# Exploring replacements in a nanobody against RKP

The target is the E3 ubiquitin-protein ligase RKP from Arabidopsis thaliana.

Target sequence: KLHGDLDVSVSQREGISVVHHGVGPPIVGLEEFSICGDIRIVKPPLVLESLALFSSARANACIWKGKWMYEVALETSGIQQLGWATLACPFTDQKGVGDADDSYAFDGRRVSKWNKEAEPYGQSWVAGDVIGCCIDLNCDEIYFYRNGVSLGAAFTGIRKLGPGFGYYPAISLSQGERCELNFGAYPF

Starting nanobody, numbered sequentially along the chain: QVQLQESGGGLVQAGGSLRLSCTTSGFYFKHYAFSWFRQAPGEEREFVGAISWSGGETDYADSVKGRFTISRDNAKNTFYLQMNSLKTEDTAVYYCAAERGLEYYHSDEYDYWGQGTQVTVSS

Predicted complex (target, then binder):
């Protein structure tokens, strides 16, 4: 849509009650042409495995206002960096989600949140966990959930972006890490 | 393009001290755990010590505990092995190794390795 409205099904799940200010296709998936590293993708459901030592990807939709949540079902329990990044956030073989100031990540293997620097946050994760990744641009906050239980606000005062320049769901995976992404195609 | 380079090796008399450095390039250093290993001629490579990605945990082989100290300096992208009270049995090629985010391994399963620096302890 011209106004950058995002996929309603994604924004309406898990307490995201308002679909408004984003850009993307009706059914959200990965932006496969911008993957850094080497990710094997199985769909449906959307399962990712990093074949490189470190790989990063972002969804093909973003928001700049309102609330949005997506979920990551962990198939492995190693190092993953789950969160939100702008389109311009650089992904390299060394830097992924949370490694630049315009990206934010939770890493449950190291029990840390990342925005350039690490700080203690959250709980350790295990295979089978479902991690909720929520951005609330009404309150300028990013939150994470583990198995439906809030881990608390990870980041506050996050930078708002204008129309057409929003935050994308984004993940980074260490080698052999696997997860299933749910951008709202099915309930949790 | 990632590299690990050891330095500071050399000849030293028993009872002496050396400080080894491992300088890294191309890494985003703060994500990595680092370890030192050594290999004497005709022997298998053995674990010496390790430091976690955060620097909050260290571990050492029993043979060096109390004599060697590992540390890291994130500002200089370098980690160190301070070797005190050296014995002739410490003679070996010392290697640094790195792995993203894990605390460390006692095995040689690391993703990246340096080329080694010789330490020779004379009696």
């Amino acid at each position: 849509k011209l106004h950058g409205d995002l996929d309603v099904s994604v924004s309406q799940r898990e307490g995201i009650s308002v679909v408004h200010h984003g850009v993307g296709p009706p059914i959200v998936g990965l932006e496969e042409f911008s993957i850094c590293g080497d990710i094997r993708i199985v769909k449906p459901p959307l399962v990712l495995e990093s074949l490189a030592l470190f790989s990063s990807a972002r969804a093909n939709a973003c928001i700049w206002k309102g609330k949005w949540m997506y979920e990551v079902a962990l198939e492995t329990s190693g190092i993953q960096q789950l969160g939100w990044a702008t389109l311009a956030c650089p992904f390299t073989d060394q830097k992924g989600v949370g490694d630049a100031d315009d990206s934010y990540a939770f890493d449950g293997r190291r029990v840390s949140k990342w925005n350039k620097e690490a700080e203690p946050y959250g709980q350790s994760w295990v295979a089978g966990d479902v991690i909720g990744c929520c951005i609330d641009l009404n309150c300028d906050e990013i939150y994470f959930y583990r198995n439906g239980v809030s881990l608390g606000a990870a980041f506050t005062g996050i930078r708002k972006l204008g129309p057409g320049f929003g935050y994308y769901p984004a993940i980074s995976l260490s080698q052999g890490e696997r997860c299933e992404l749910n951008f709202g195609a099915y309930p949790f | 393009q990632v590299q690990l380079q050891e330095s500071g090796g050399g000849l030293v008399q028993a009872g002496g001290s050396l400080r080894l450095s491992c300088t890294t390039s191309g890494f985003y250093f703060k994500h990595y755990a680092f370890s030192w290993f050594r290999q004497a001629p005709g022997e298998e490579r053995e674990f010496v010590g390790a430091i976690s990605w955060s620097g909050g945990e260290t571990d050492y082989a029993d043979s060096v505990k109390g004599r060697f100290t590992i540390s890291r300096d994130n500002a200089k992208n370098t980690f160190y092995l301070q070797m005190n009270s050296l014995k002739t049995e410490d003679t070996a090629v010392y290697y640094c190794a790195a792995e993203r985010g894990l605390e460390y391994y006692h095995s040689d399963e690391y993703d990246y390795w340096g080329q080694g620096t010789q330490v020779t302890v004379s009696s």

Every structure and binding outcome here comes from computation rather than measurement.

## Step 1: Phe34→Met, Asp59→Tyr and Glu99→Asp

Q: Phe34→Met, Asp59→Tyr and Glu99→Asp, one in each of the binder's CDR loops: good idea or bad idea for binding?

A: Bad idea; predicted binding drops. None of these positions holds a steady target contact before or after, but binder Lys30 loses its packing against target Trp114, as does binder Tyr32 against target Gln94. The effect looks indirect, and no single replacement can be blamed. The starting design remains the current lead.

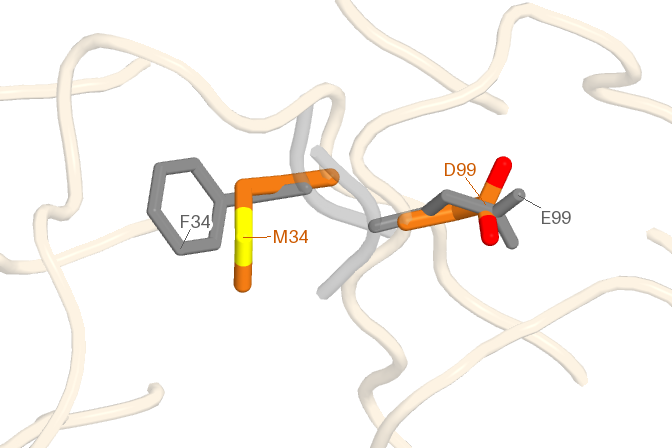
Phe34→Met and Glu99→Asp, with old side chains gray and new ones orange; target residues, blue in close-ups, are too distant to appear here. In every panel, a dashed line is a polar contact in that particular model; the text goes by what most predictions agree on, which may be fewer bonds.

## Step 2: Tyr28→Asp

Q: Is the Tyr28→Asp variant, altered in CDR1, likely to gain or lose affinity?

A: Likely neither; predicted affinity holds. Tyrosine lies against target Gln94, Lys95 and Asp99. Aspartate keeps the Gln94 contacts and forms a salt bridge with Lys95, but trades a hydrogen bond to Asp99's backbone for a close approach of like charges. Binder Lys30 also loses its bonds to target Lys116 and Glu117. Gains and losses plausibly cancel, and the current lead stays.

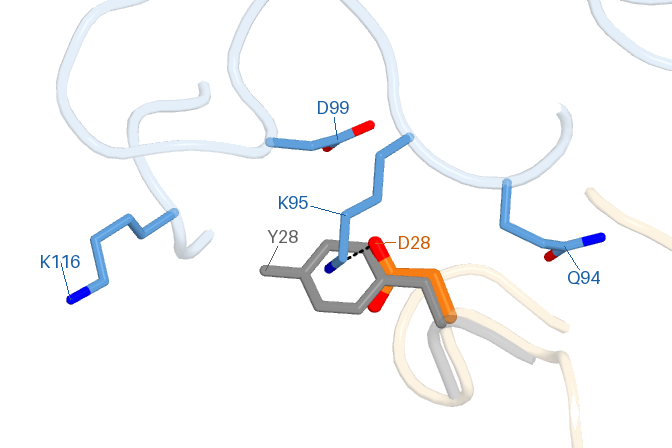
Tyr28→Asp with target Gln94, Lys95, Asp99 and Lys116.

## Step 3: Tyr105→Thr

Q: True or false: the Tyr105→Thr variant binds less tightly than the current lead.

A: False; modelled binding is roughly equal. Neither the aromatic ring nor the smaller threonine steadily touches RKP from this CDR3 position. The replacement is set aside.

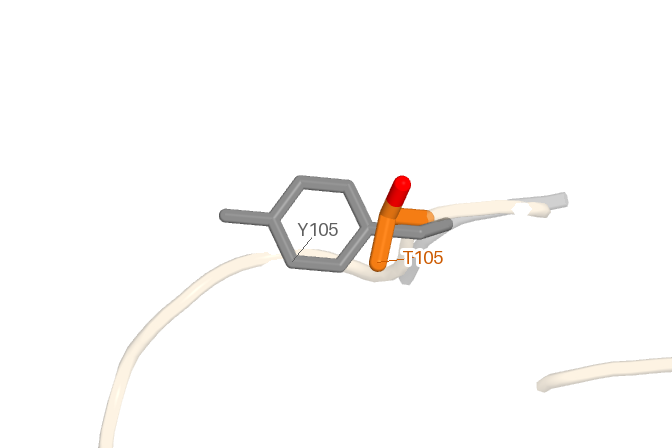
Tyr105→Thr, with no target residue near enough to draw.

## Step 4: His106→Ser

Q: Is His106→Ser, next along CDR3, worth pursuing?

A: Not for binding, which is predicted to stay about the same. Histidine has no lasting target contact to lose, and serine adds none. The current lead is unchanged.

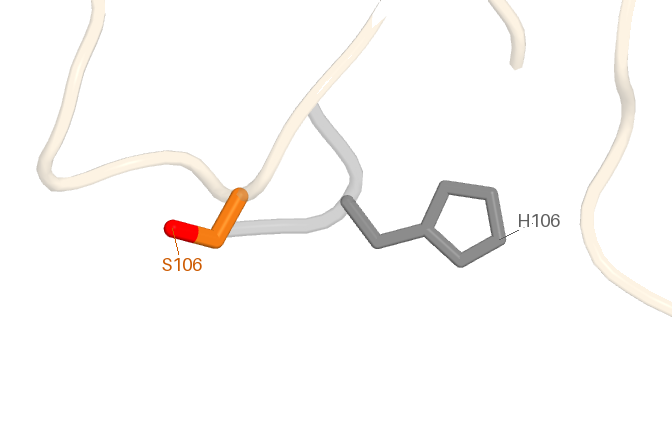
His106→Ser, with the old binder laid onto the new pose and no target residue in range.

## Step 5: His31→Trp

Q: How about His31→Trp in CDR1: good idea or bad idea?

A: Bad idea; predicted binding falls sharply. Histidine hydrogen-bonds to target Asp99 and Arg110 and nestles against Trp114. With tryptophan, the binder cannot be placed reliably. The larger ring probably cannot reproduce that compact polar arrangement, and His31 stays.

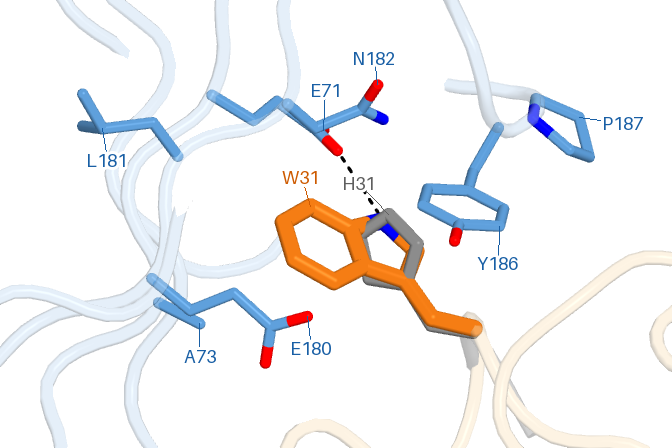
His31→Trp, with the old binder laid onto the new pose, near target residues including Glu71, Glu180 and Tyr186.

## Step 6: Glu103→Lys and His106→Ser

Q: Is pairing Glu103→Lys with His106→Ser in CDR3 likely to gain or lose affinity?

A: Likely to gain, and by a large predicted margin. Neither position steadily contacts RKP before or after. Binder Leu102 newly rests against target Arg109, but that hardly explains so large a change. Since His106→Ser alone is neutral, Glu103→Lys appears to matter here, by itself or together with the serine. Both replacements enter the current lead.

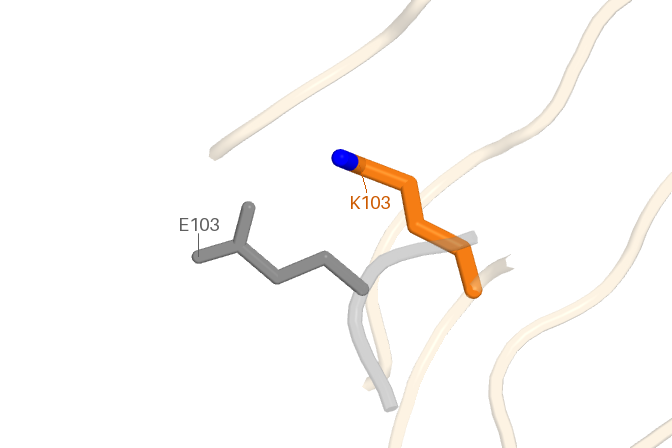
Glu103→Lys, with no target residue close enough to show.

## Step 7: Tyr28→Asp, Glu99→Asp and Leu102→Glu

Q: True or false: with Tyr28→Asp, Glu99→Asp and Leu102→Glu, the nanobody binds less tightly than the current lead.

A: False; it is predicted to bind more tightly. Binder Leu102 lies against target Ile79 and Arg109, whereas glutamate forms a salt bridge with that arginine. Binder Asp28 pairs with target Lys95, though it sits near the like charge of target Asp99. The binder's own residue 99 still makes no steady contact.

Elsewhere, binder Val2 now meets target Gln94, and binder Lys30 trades its salt bridge with target Glu117 for packing. Matching acids to RKP's basic loop residues may help, but the credit cannot be divided. All three replacements are carried forward.

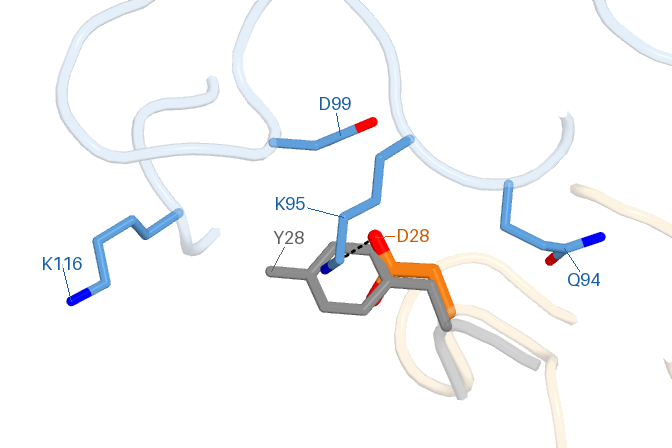
Tyr28→Asp beside target Gln94, Lys95, Asp99 and Lys116.

## Step 8: Asp108→Ser

Q: Is the Asp108→Ser variant worth pursuing?

A: Not for binding; the prediction is essentially level. This removes a negative charge from CDR3 at a position where neither side chain engages RKP. The current lead keeps Asp108.

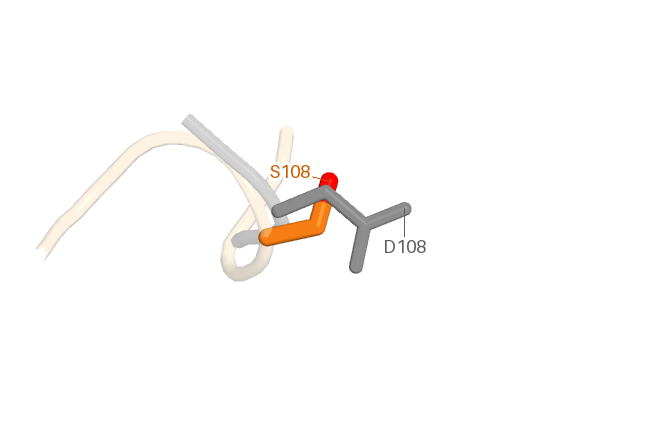
Asp108→Ser, with no target residue within drawing distance.

## Step 9: Gly101→Leu

Q: Gly101→Leu in CDR3: good or bad for binding?

A: Bad; computed binding drops steeply. Glycine only grazes target Ile79 and Arg110, while leucine brushes Ser174 instead. Binder Val2 and Asp28 lose their packing against target Gln94, which binder Phe27 now touches, and Asp28 also stops packing against target Lys95. These distant changes suggest that glycine's small size or backbone freedom helps seat the whole binder. Gly101 stays.

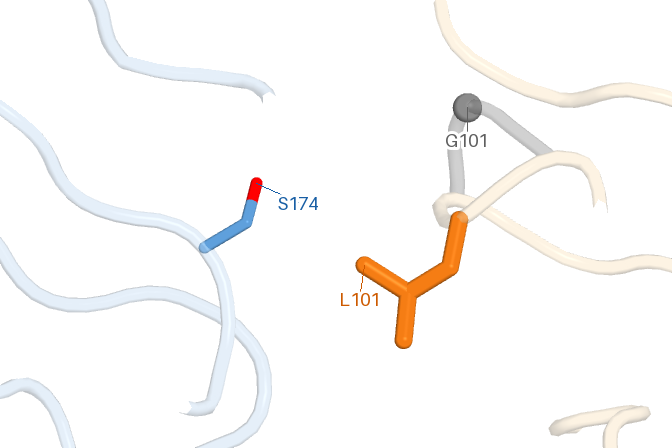
Gly101→Leu and target Ser174, with the old binder laid onto the new pose.

## Step 10: Tyr105→Thr and Ser107→Pro

Q: Would you expect Tyr105→Thr with Ser107→Pro to raise or lower affinity?

A: A slight rise is predicted. Neither CDR3 position has a steady target partner in either design, so contacts offer no explanation. Proline restricts the backbone and might steady the loop, but it is not tested alone. Both replacements join the current lead.

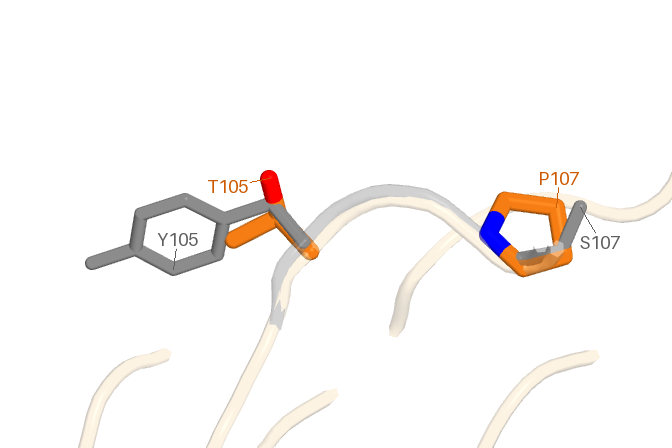
Tyr105→Thr and Ser107→Pro, with no target residue nearby to draw.

## Step 11: Asp59→Tyr, Glu102→Leu and Lys103→Glu

Q: True or false: Asp59→Tyr, Glu102→Leu and Lys103→Glu together weaken binding relative to the current lead.

A: False; expected binding is about equal. Binder Leu102 gives up the salt bridge to target Arg109 but lies against both Ile79 and Arg109, which may compensate. Binder positions 59 and 103 remain without steady contacts, and Lys30 loses its hydrogen bond to target Lys116's backbone. Restoring Glu103 carries no evident cost in this combination, so any benefit of lysine seems to depend on context. The current lead stands.

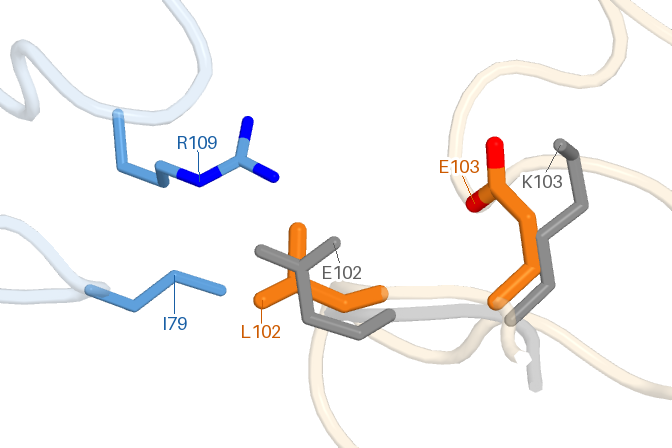
Glu102→Leu and Lys103→Glu with target Ile79 and Arg109.

## Step 12: Glu102→Ile, Lys103→Tyr and Asp108→Ser

Q: Is a CDR3 carrying Glu102→Ile, Lys103→Tyr and Asp108→Ser worth pursuing?

A: No, it is predicted to bind worse. Isoleucine touches target Arg109 with neither glutamate's salt bridge nor leucine's reach to target Ile79. That could explain the decline, although the other replacements may contribute despite lacking steady contacts. None is kept.

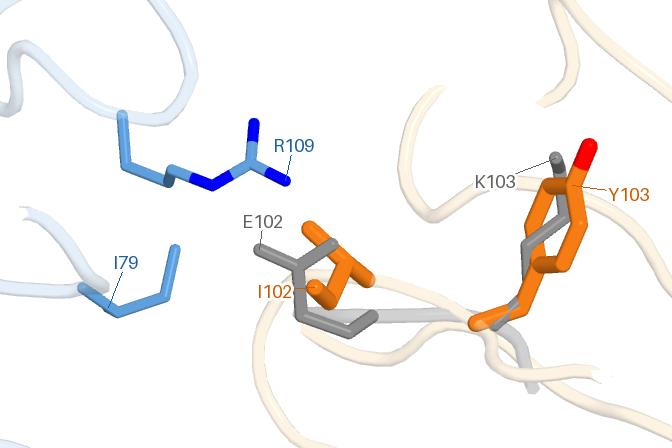
Glu102→Ile and Lys103→Tyr with target Ile79 and Arg109.

## Step 13: Arg100→Lys, Gly101→Tyr and Asp111→Met

Q: Arg100→Lys, Gly101→Tyr and Asp111→Met, all in CDR3: good idea or bad idea?

A: Bad idea; modelled binding is far weaker. In the current lead, Arg100 leans on target Phe54, hydrogen-bonds to Gln81 and the Gln94 backbone, and forms a salt bridge with target Asp99. Binder Asp111 rests on target Leu53. The variant has no dependable binding pose. Lysine keeps the charge but lacks arginine's broad hydrogen-bonding group, and tyrosine adds bulk where leucine already fares poorly. Any of the three replacements could contribute, and all are dropped.

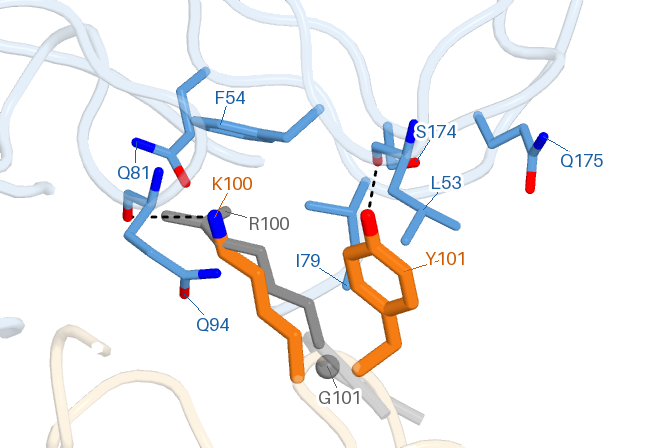
Arg100→Lys and Gly101→Tyr amid target residues including Phe54, Ile79, Gln81 and Gln94.

## Step 14: Glu102→Ile and Asp111→Val

Q: Is the variant with Glu102→Ile and Asp111→Val likely to gain or lose affinity?

A: Likely to lose it, by prediction. Isoleucine again replaces the salt bridge to target Arg109 with simple packing, while valine scarcely reaches target Leu53. Binder Lys30 also loses its hydrogen bond to target Lys116's backbone. Either replacement may be responsible, and the current lead stays.

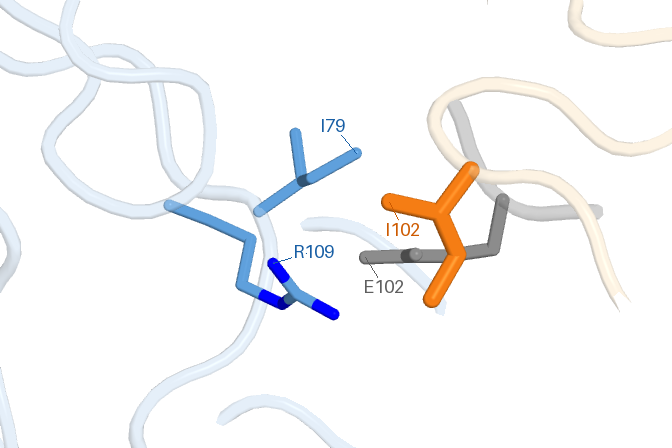
Glu102→Ile with target Ile79 and Arg109.

## Step 15: Glu102→Leu, Lys103→Arg and Asp108→Ser

Q: Are Glu102→Leu, Lys103→Arg and Asp108→Ser worth pursuing together?

A: Not for binding, which is computed to be about the same. Leucine again spans target Ile79 and Arg109, plausibly offsetting the lost salt bridge. Binder Arg103 preserves the positive charge, and neither it nor Ser108 steadily meets RKP. These replacements are not adopted.

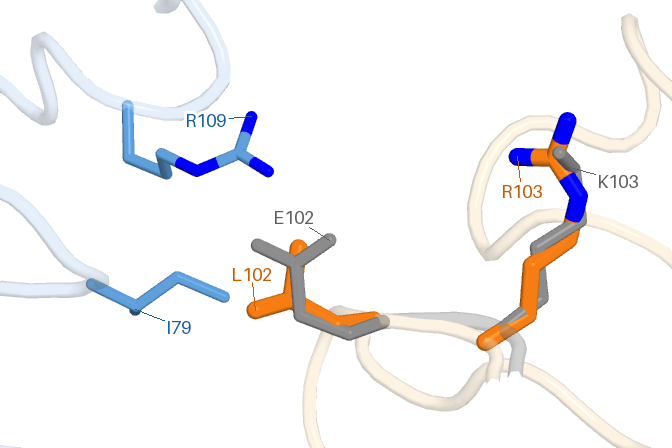
Glu102→Leu and Lys103→Arg with target Ile79 and Arg109.

## The resulting design

The best design comes from step 10 and carries Tyr28→Asp, Glu99→Asp, Leu102→Glu, Glu103→Lys, Tyr105→Thr, His106→Ser and Ser107→Pro. It is predicted to bind far better than the start, with a confidently modelled interface.

Final sequence: QVQLQESGGGLVQAGGSLRLSCTTSGFDFKHYAFSWFRQAPGEEREFVGAISWSGGETDYADSVKGRFTISRDNAKNTFYLQMNSLKTEDTAVYYCAADRGEKYTSPDEYDYWGQGTQVTVSS

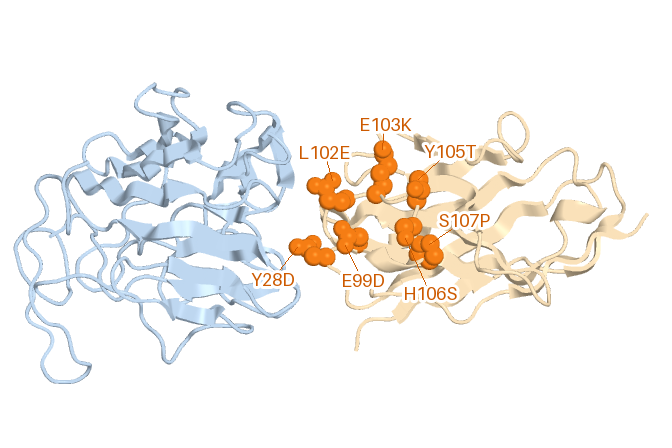
The final complex, with the target pale blue, the binder pale orange and side chains that differ from the start as orange spheres.

## What RKP wants from a binder

The predictions favor keeping binder His31 and Arg100, whose polar groups converge on target Asp99, and a tiny glycine at 101. Around them, binder Lys30 and Trp53 cover target Trp114, binder Tyr32 hydrogen-bonds to target Gln94, and binder Asp111 and Tyr112 meet target Leu53, though none of these is replaced on its own.

At binder position 102, they favor glutamate to pair with target Arg109, or leucine to reach Ile79 as well. Position 28 accepts tyrosine or aspartate beside target Lys95. Away from direct contact, binder Lys103 with Ser106 brings a large predicted gain that may depend on context, and Thr105 with Pro107 a slight one.

The predictions disfavor added bulk at binder positions 31 and 101 and, less certainly, isoleucine at 102, which appears only alongside other replacements.